# Editing a minibinder against a PB1 domain-containing protein

The starting design is a 78-residue minibinder that lays its fourth strand along an exposed strand of the target, a PB1 domain-containing protein from the bony fish group Clupeocephala. The target sequence may cover just one domain.

Target sequence: LINSFSSYLCVYLFVRLCSHVYLCVPSQFGAEFRRFSLDRSKPGRFDEFYGLLQHVHRIPNVELLVGYADVHGDLLPINNDDNYHKAISTASPLLRLFLQRKGKHRGSV

Starting binder: MELLFEETVYIEGDPDAKAIVEEYRFEEDGEEYIDFFIHIIRNGKQIFILEIELPAKYYSLKKLLDVIEQGRDLARVL

Binder Ile49, Glu51 and Glu53 form backbone hydrogen bonds with target Ser37, Arg35 and Phe33, respectively. Binder Phe48 and Leu50 rest against target Phe36, while the binder's helix lies beside target His55, Val56 and Arg58.

Every structure and binding outcome here comes from computation, with nothing measured in an experiment. Each step edits the binder and is compared with the parent, the best design up to that point.

## Step 1

Q: What follows from changing methionine 1 to tryptophan, tyrosine 33 to asparagine, phenylalanine 37 to aspartate and aspartate 73 to glutamine? Met1 touches target Leu9, Phe37 touches target Leu13, and Asp73 pairs with target Arg58. Tyr33 has no steady contact.

A: Predicted affinity falls, and the variant cannot be placed reliably. Losing a hydrophobic contact and a salt bridge could both matter.

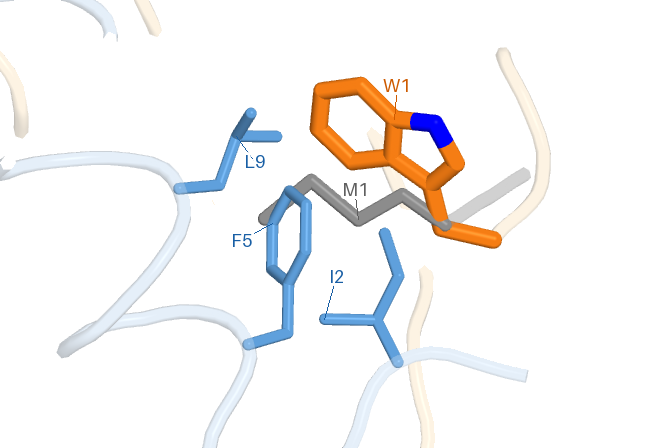
Methionine 1 to tryptophan near target Ile2, Phe5 and Leu9, with the old side chain gray, the new one orange and target residues blue. Dashes in these pictures mark polar contacts in a single prediction; a bond that most other predictions lack is treated as absent in the text.

## Step 2

Q: What about glutamine 70 to asparagine and valine 77 to isoleucine? Gln70 hydrogen-bonds to the backbone of target His55 and Val56 and leans on Arg58. Val77 makes no lasting contact.

A: Predicted affinity rises, and this becomes the parent. Asn70 trades the Val56 bond for one to target Arg34, and Ile77 reaches target His55 as binder Leu74 leaves it. Binder Asp66 gains a salt bridge to target Arg58, and binder Asp73 a hydrogen bond to His55. Together, the edits seem to seat the helix better.

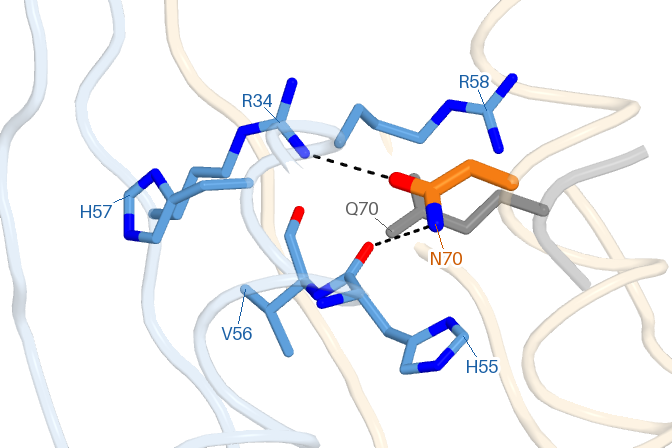
Glutamine 70 to asparagine among target Arg34, His55, Val56 and Arg58.

## Step 3

Q: How does the design respond to leucine 50 to glutamine and lysine 63 to tryptophan? Leu50 sits against target Phe36 and Val56. Lys63 pairs with target Glu32 but lies near the like-charged Arg34.

A: Predicted affinity falls sharply, with no dependable binding pose. A polar amide may suit that hydrophobic patch poorly, though the lost salt bridge could also contribute.

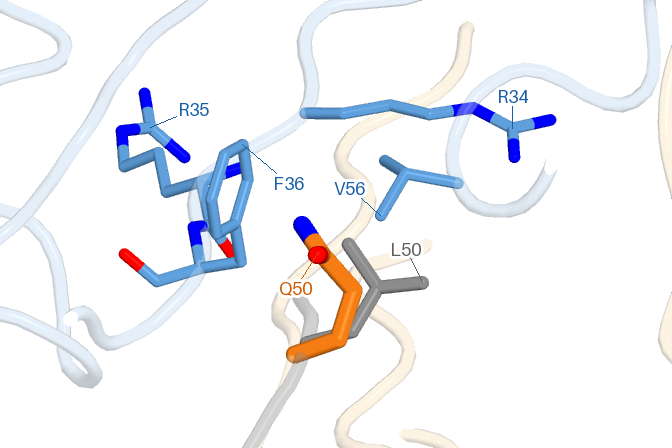
Leucine 50 to glutamine, overlaid on the parent's pose, near target Phe36 and Val56.

## Step 4

Q: What does leucine 50 to tyrosine do alone, at the same contact with target Phe36 and Val56?

A: Predicted affinity falls. Tyr50 keeps both contacts and adds hydrogen bonds to target Arg34 and the Val56 backbone, but binder Asp66 and Asp73 lose their bonds to target Arg58 and His55. The larger ring may nudge the helix aside.

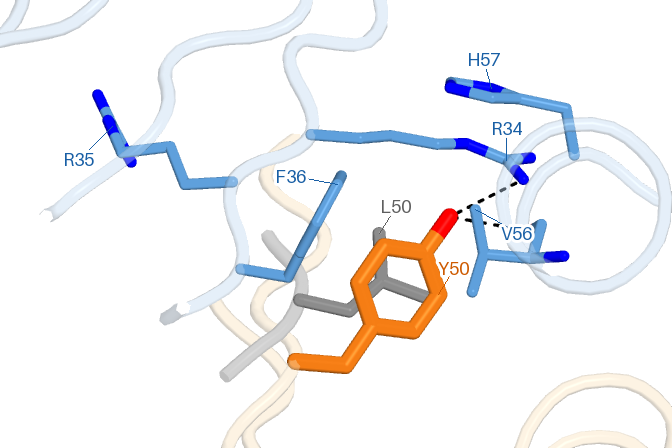
Leucine 50 to tyrosine among target Arg34, Arg35, Phe36 and Val56.

## Step 5

Q: What comes of tyrosine 33 to methionine, phenylalanine 48 to serine, isoleucine 49 to leucine and glutamate 51 to asparagine? Tyr33 touches target Ile2, and Phe48 covers target Phe36, Ser37 and Leu52. Ile49 and Glu51 join the target strand, Glu51 adding a salt bridge to its Arg35.

A: No reliable pose emerges, and predicted affinity falls steeply. Removing both an aromatic ring and a charge pair probably undermines the strand.

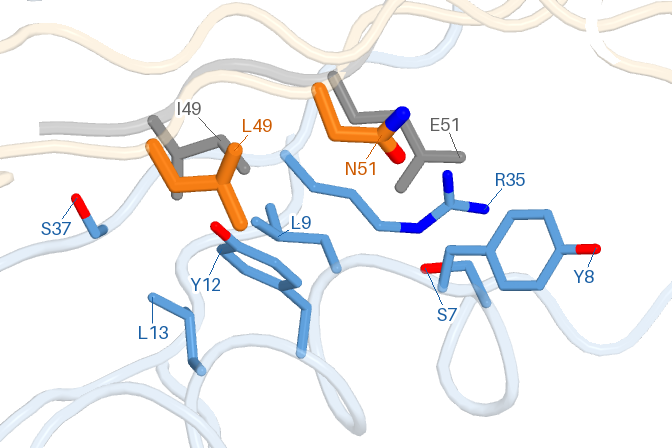
Glutamate 51 to asparagine and isoleucine 49 to leucine, overlaid on the parent's pose, near target Leu9, Arg35 and Ser37.

## Step 6

Q: How do glutamate 28 to lysine and phenylalanine 48 to leucine fare? Glu28 grazes target Ile2, while Phe48 rests on target Phe36, Ser37 and Leu52.

A: There is a large fall in predicted affinity, and the binder's position becomes uncertain. Leucine may not fill the ring's space, although the charge reversal is not ruled out.

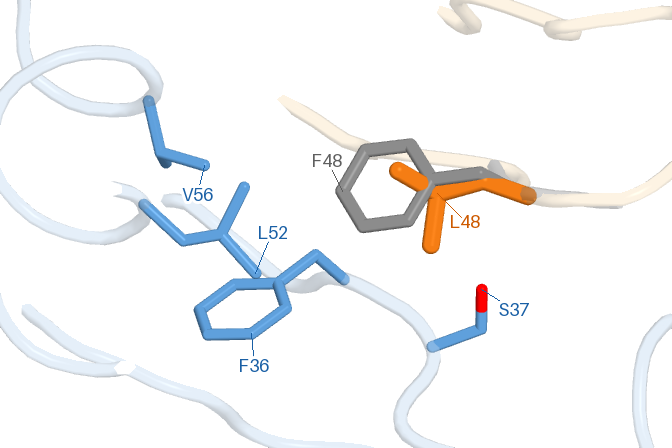
Phenylalanine 48 to leucine, overlaid on the parent's pose, near target Phe36 and Leu52.

## Step 7

Q: What is the effect of isoleucine 49 to lysine? Ile49 hydrogen-bonds through its backbone to target Ser37.

A: Predicted affinity holds about level, so the parent stays. Lys49 only brushes the target strand, while binder Phe48 gains contact with target Val56 and binder Leu74 with target His55. These gains may offset the looser pairing.

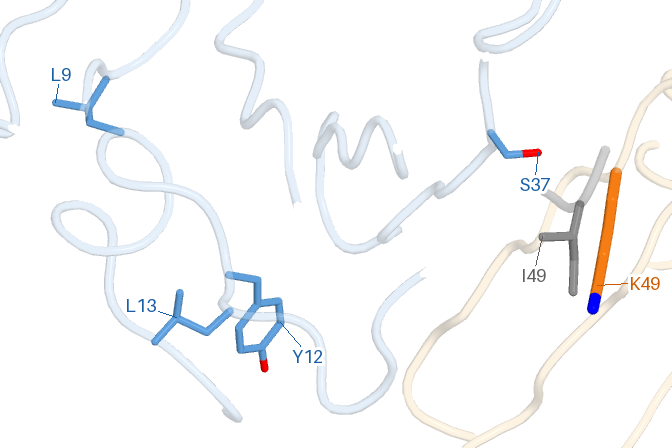
Isoleucine 49 to lysine near target Leu9, Tyr12, Leu13 and Ser37.

## Step 8

Q: What happens with phenylalanine 37 to leucine, glutamate 51 to tyrosine, glutamate 53 to tyrosine and asparagine 70 to tyrosine? Phe37 now has no steady contact, both glutamates pair with target Arg35, and Asn70 bonds to target Arg34 and His55.

A: Predicted affinity falls a long way, leaving no trustworthy pose. Tyrosines cannot replace the salt bridges, and a ring at 70 may crowd the helix.

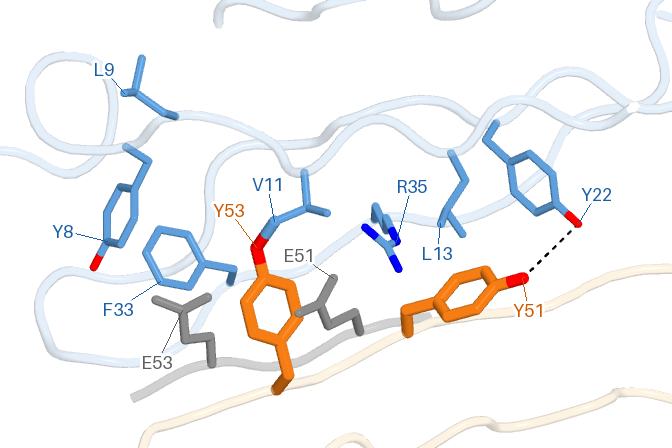
Glutamate 51 to tyrosine and glutamate 53 to tyrosine near target Leu9, Phe33 and Arg35.

## Step 9

Q: And isoleucine 49 to aspartate, where the backbone bonds to target Ser37?

A: Predicted affinity falls. Asp49 keeps the backbone pairing and touches target Leu17. Its short side chain may hold a charge too near hydrophobic surface, whereas lysine's longer one could reach water.

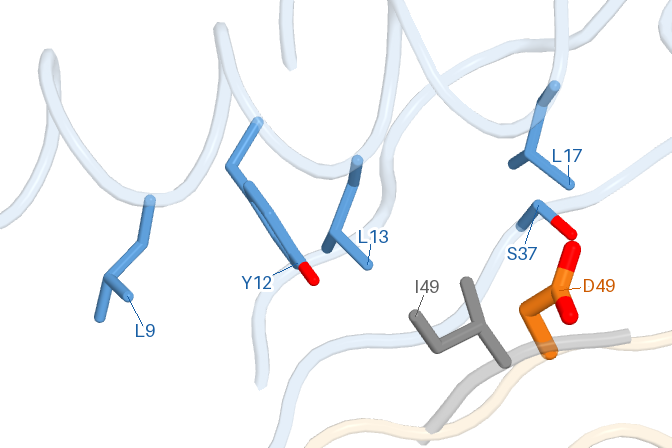
Isoleucine 49 to aspartate near target Leu13, Leu17 and Ser37.

## Step 10

Q: What results from aspartate 35 to histidine, phenylalanine 37 to tyrosine, phenylalanine 48 to isoleucine and isoleucine 77 to valine? Asp35 and Phe37 lack steady contacts, Phe48 meets target Phe36, Ser37 and Leu52, and Ile77 meets target His55.

A: This combination makes predicted affinity fall. Ile48 loses Ser37 but keeps its other partners, Val77 still touches His55, and the other two stay clear. Smaller side chains at 48 and 77 may pack less fully.

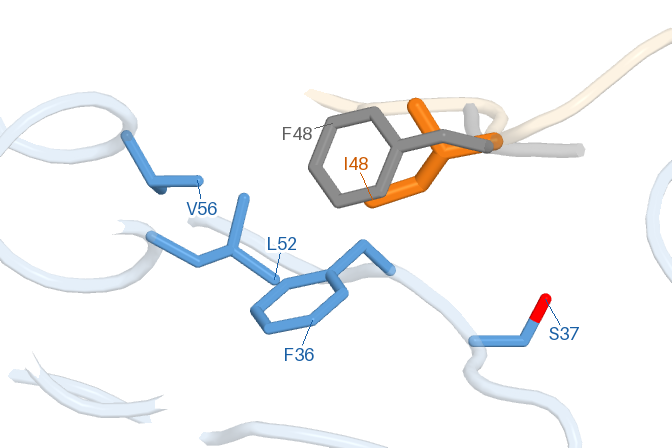
Phenylalanine 48 to isoleucine near target Phe36, Ser37 and Leu52.

## Step 11

Q: How do phenylalanine 26 to tyrosine, glutamine 46 to threonine, leucine 54 to methionine and leucine 65 to glutamate play out? Gln46 grazes target Leu17, Leu54 touches target Glu32, and the others make no steady contact.

A: Predicted affinity rises, and all four edits pass into the new parent. Tyr26 skims target Tyr8 and Thr46 skims target Tyr22, while Met54 and Glu65 stay clear and binder Leu50 loses target Phe36. These contacts do not explain the gain.

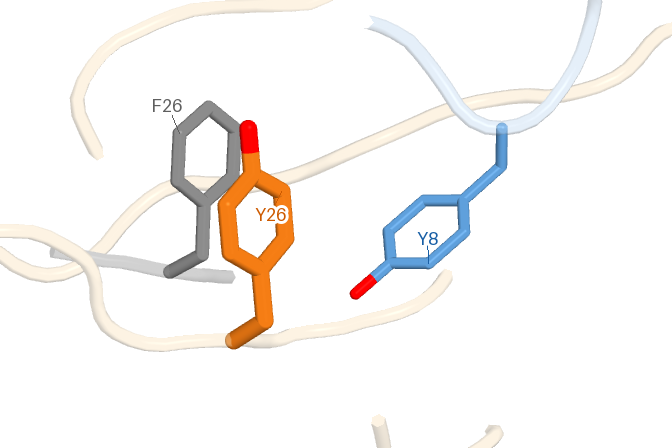
Phenylalanine 26 to tyrosine near target Tyr8.

## Step 12

Q: What about phenylalanine 48 to lysine and aspartate 73 to histidine? Phe48 lies on target Phe36 and Leu52, and Asp73 hydrogen-bonds to target His55.

A: Predicted affinity falls heavily, and no convincing pose remains. Burying a charge among hydrophobic residues is probably costly, and the His55 bond may suffer too.

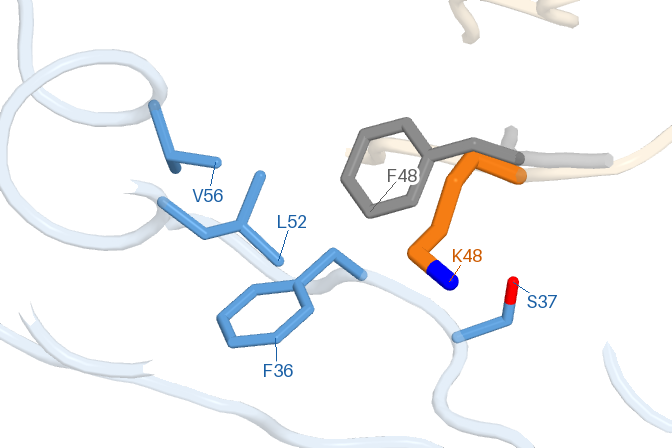
Phenylalanine 48 to lysine near target Phe36, Leu52 and Val56.

## Step 13

Q: What follows from leucine 50 to glutamate and leucine 74 to histidine? Leu50 touches target Val56, and Leu74 brushes target Leu52 and His55.

A: The fall in predicted affinity is large. Glu50 pairs with target Arg34 and touches Phe36, and His74 bonds to target His55, which loses its bond to binder Asp73. The new bonds probably cannot repay the cost of burying polar groups.

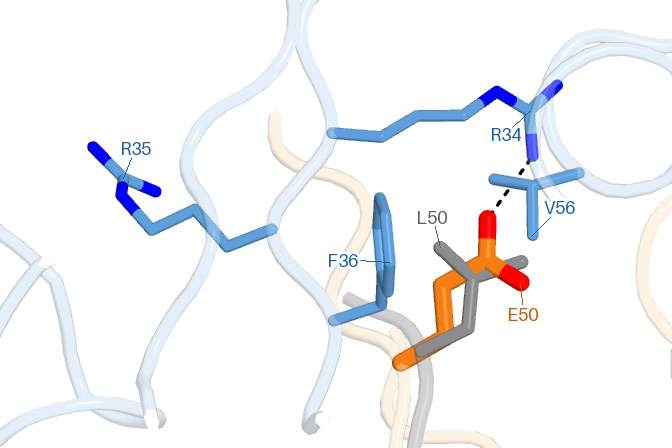
Leucine 50 to glutamate among target Arg34, Phe36 and Val56.

## Step 14

Q: What do tyrosine 26 to histidine and glutamate 69 to arginine bring? Tyr26 lightly touches target Tyr8, and Glu69 target Arg58.

A: Predicted affinity falls. His26 has no steady contact, and Arg69 puts a positive charge beside Arg58, suggesting repulsion. Binder Asp73 switches from target His55 to Arg58.

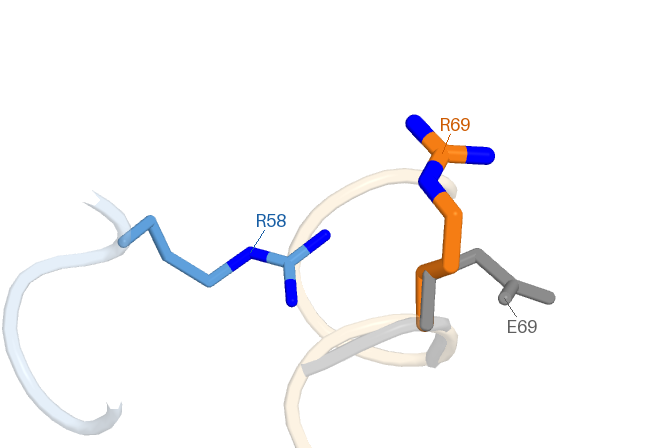
Glutamate 69 to arginine beside target Arg58.

## Step 15

Q: How does the design take glutamate 7 to lysine, methionine 54 to leucine, glutamate 69 to aspartate and asparagine 70 to valine? Glu7 and Met54 lack steady contacts, Glu69 grazes target Arg58, and Asn70 bonds to target Arg34 and His55.

A: Predicted affinity falls sharply. Val70 touches Arg58 but makes neither hydrogen bond, and binder Asp73 loses its bond to His55. The other edited positions keep similar contacts, so the lost bonds are a plausible cause.

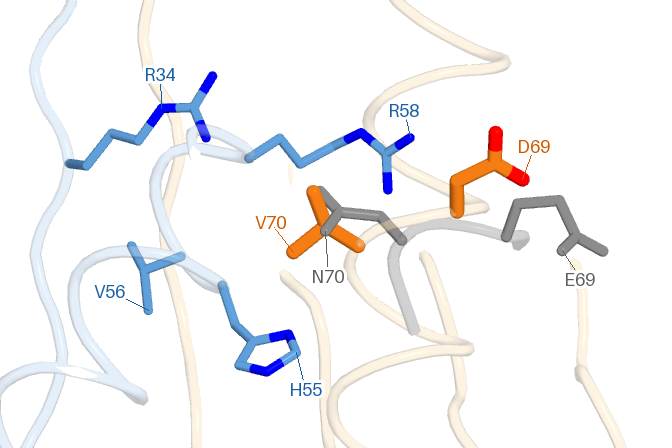
Asparagine 70 to valine and glutamate 69 to aspartate near target Arg34, His55 and Arg58.

## Step 16

Q: What comes of phenylalanine 37 to histidine, glutamate 69 to serine, leucine 74 to glutamine and leucine 78 to isoleucine? Phe37 now touches target Tyr8 and Leu9, Glu69 grazes target Arg58, Leu74 brushes target Leu52 and His55, and Leu78 rests on Leu52.

A: Predicted affinity falls markedly. Ser69 bonds to Arg58 and Gln74 to His55, but His37 loses Leu9, Ile78 loses Leu52, and binder Asp73 loses its His55 bond. Trading hydrophobic packing for polar contacts again appears unfavorable.

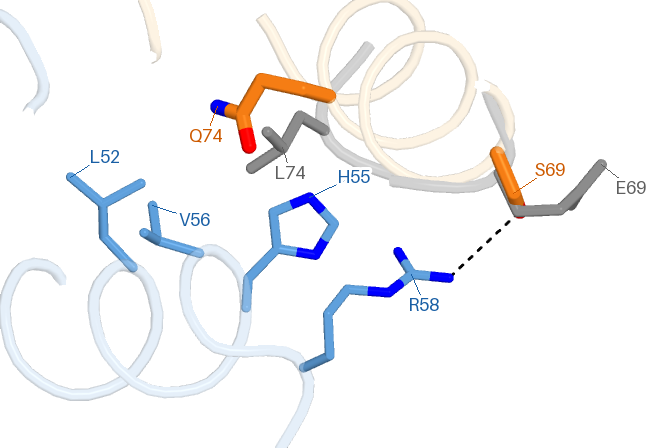
Leucine 74 to glutamine and glutamate 69 to serine near target Leu52, His55 and Arg58.

## Step 17

Q: What does isoleucine 52 to methionine do? Ile52 lies against target Arg34.

A: Predicted affinity rises, making this the parent. Met52 still lies against Arg34, binder Asp66 gains a backbone hydrogen bond with target Arg58, and binder Glu51 loses a bond to target Ser7. Flexible, unbranched methionine may fit more easily along the arginine's stem.

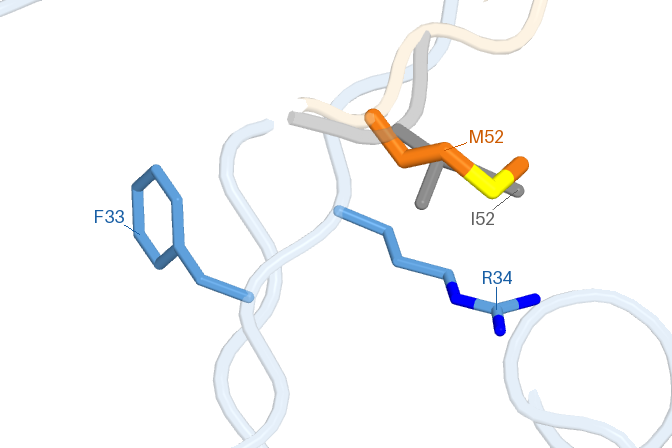
Isoleucine 52 to methionine beside target Phe33 and Arg34.

## Step 18

Q: What is the effect of phenylalanine 48 to valine alone? Phe48 rests on target Phe36 and Leu52.

A: Predicted affinity falls steeply. Val48 only skims target Phe36 and Ser37 and no longer reaches Leu52, while binder Asp73 loses its bond to target His55. Valine seems too small for this space.

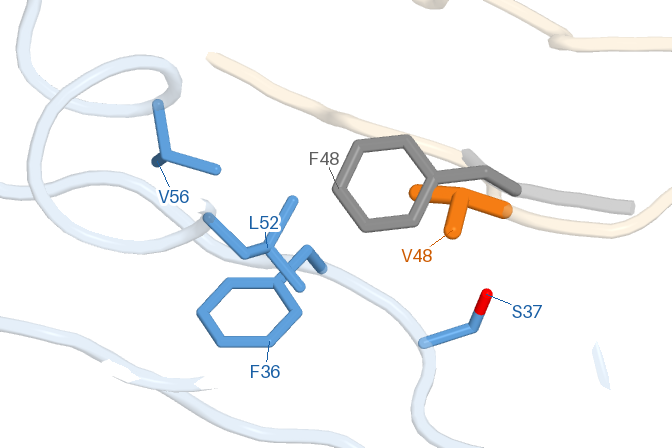
Phenylalanine 48 to valine near target Phe36, Ser37 and Leu52.

## The resulting design

The best design comes from step 17. It carries Tyr26, Thr46, Met52, Met54, Glu65, Asn70 and Ile77, with a confidently modelled interface and predicted affinity far above the start.

Final binder: MELLFEETVYIEGDPDAKAIVEEYRYEEDGEEYIDFFIHIIRNGKTIFILEMEMPAKYYSLKKLEDVIENGRDLARIL

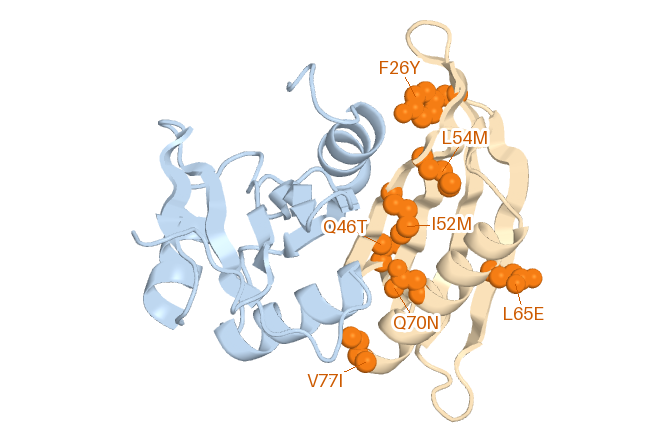
The final complex, with the target pale blue, the binder pale orange and side chains that differ from the start as orange spheres.

## What this target wants

The predictions favor a binder strand paired with target Arg35 and Ser37. Along it, they favor phenylalanine at 48 against target Phe36 and Leu52, glutamate at 51 for target Arg35, and methionine at 52 against target Arg34. Leucine is preferred at 50, although it makes no steady target contact in the final model. Position 49 accepts isoleucine or lysine better than aspartate.

On the helix, the favored arrangement has Asn70 bonding to target Arg34 and His55, Asp73 bonding to His55, and Asp66 meeting target Arg58. Hydrophobic binder residues Leu74, Ile77 and Leu78 cover target His55 and Leu52, while binder Phe37 covers target Tyr8 and Leu9. Much of this evidence comes from combined edits, so individual contributions remain uncertain.

The predictions argue against shrinking Phe48, putting bulky or polar side chains at 50, making 74 polar, or placing positive charge beside target Arg58. New hydrogen bonds and salt bridges do not appear to compensate for disturbed packing.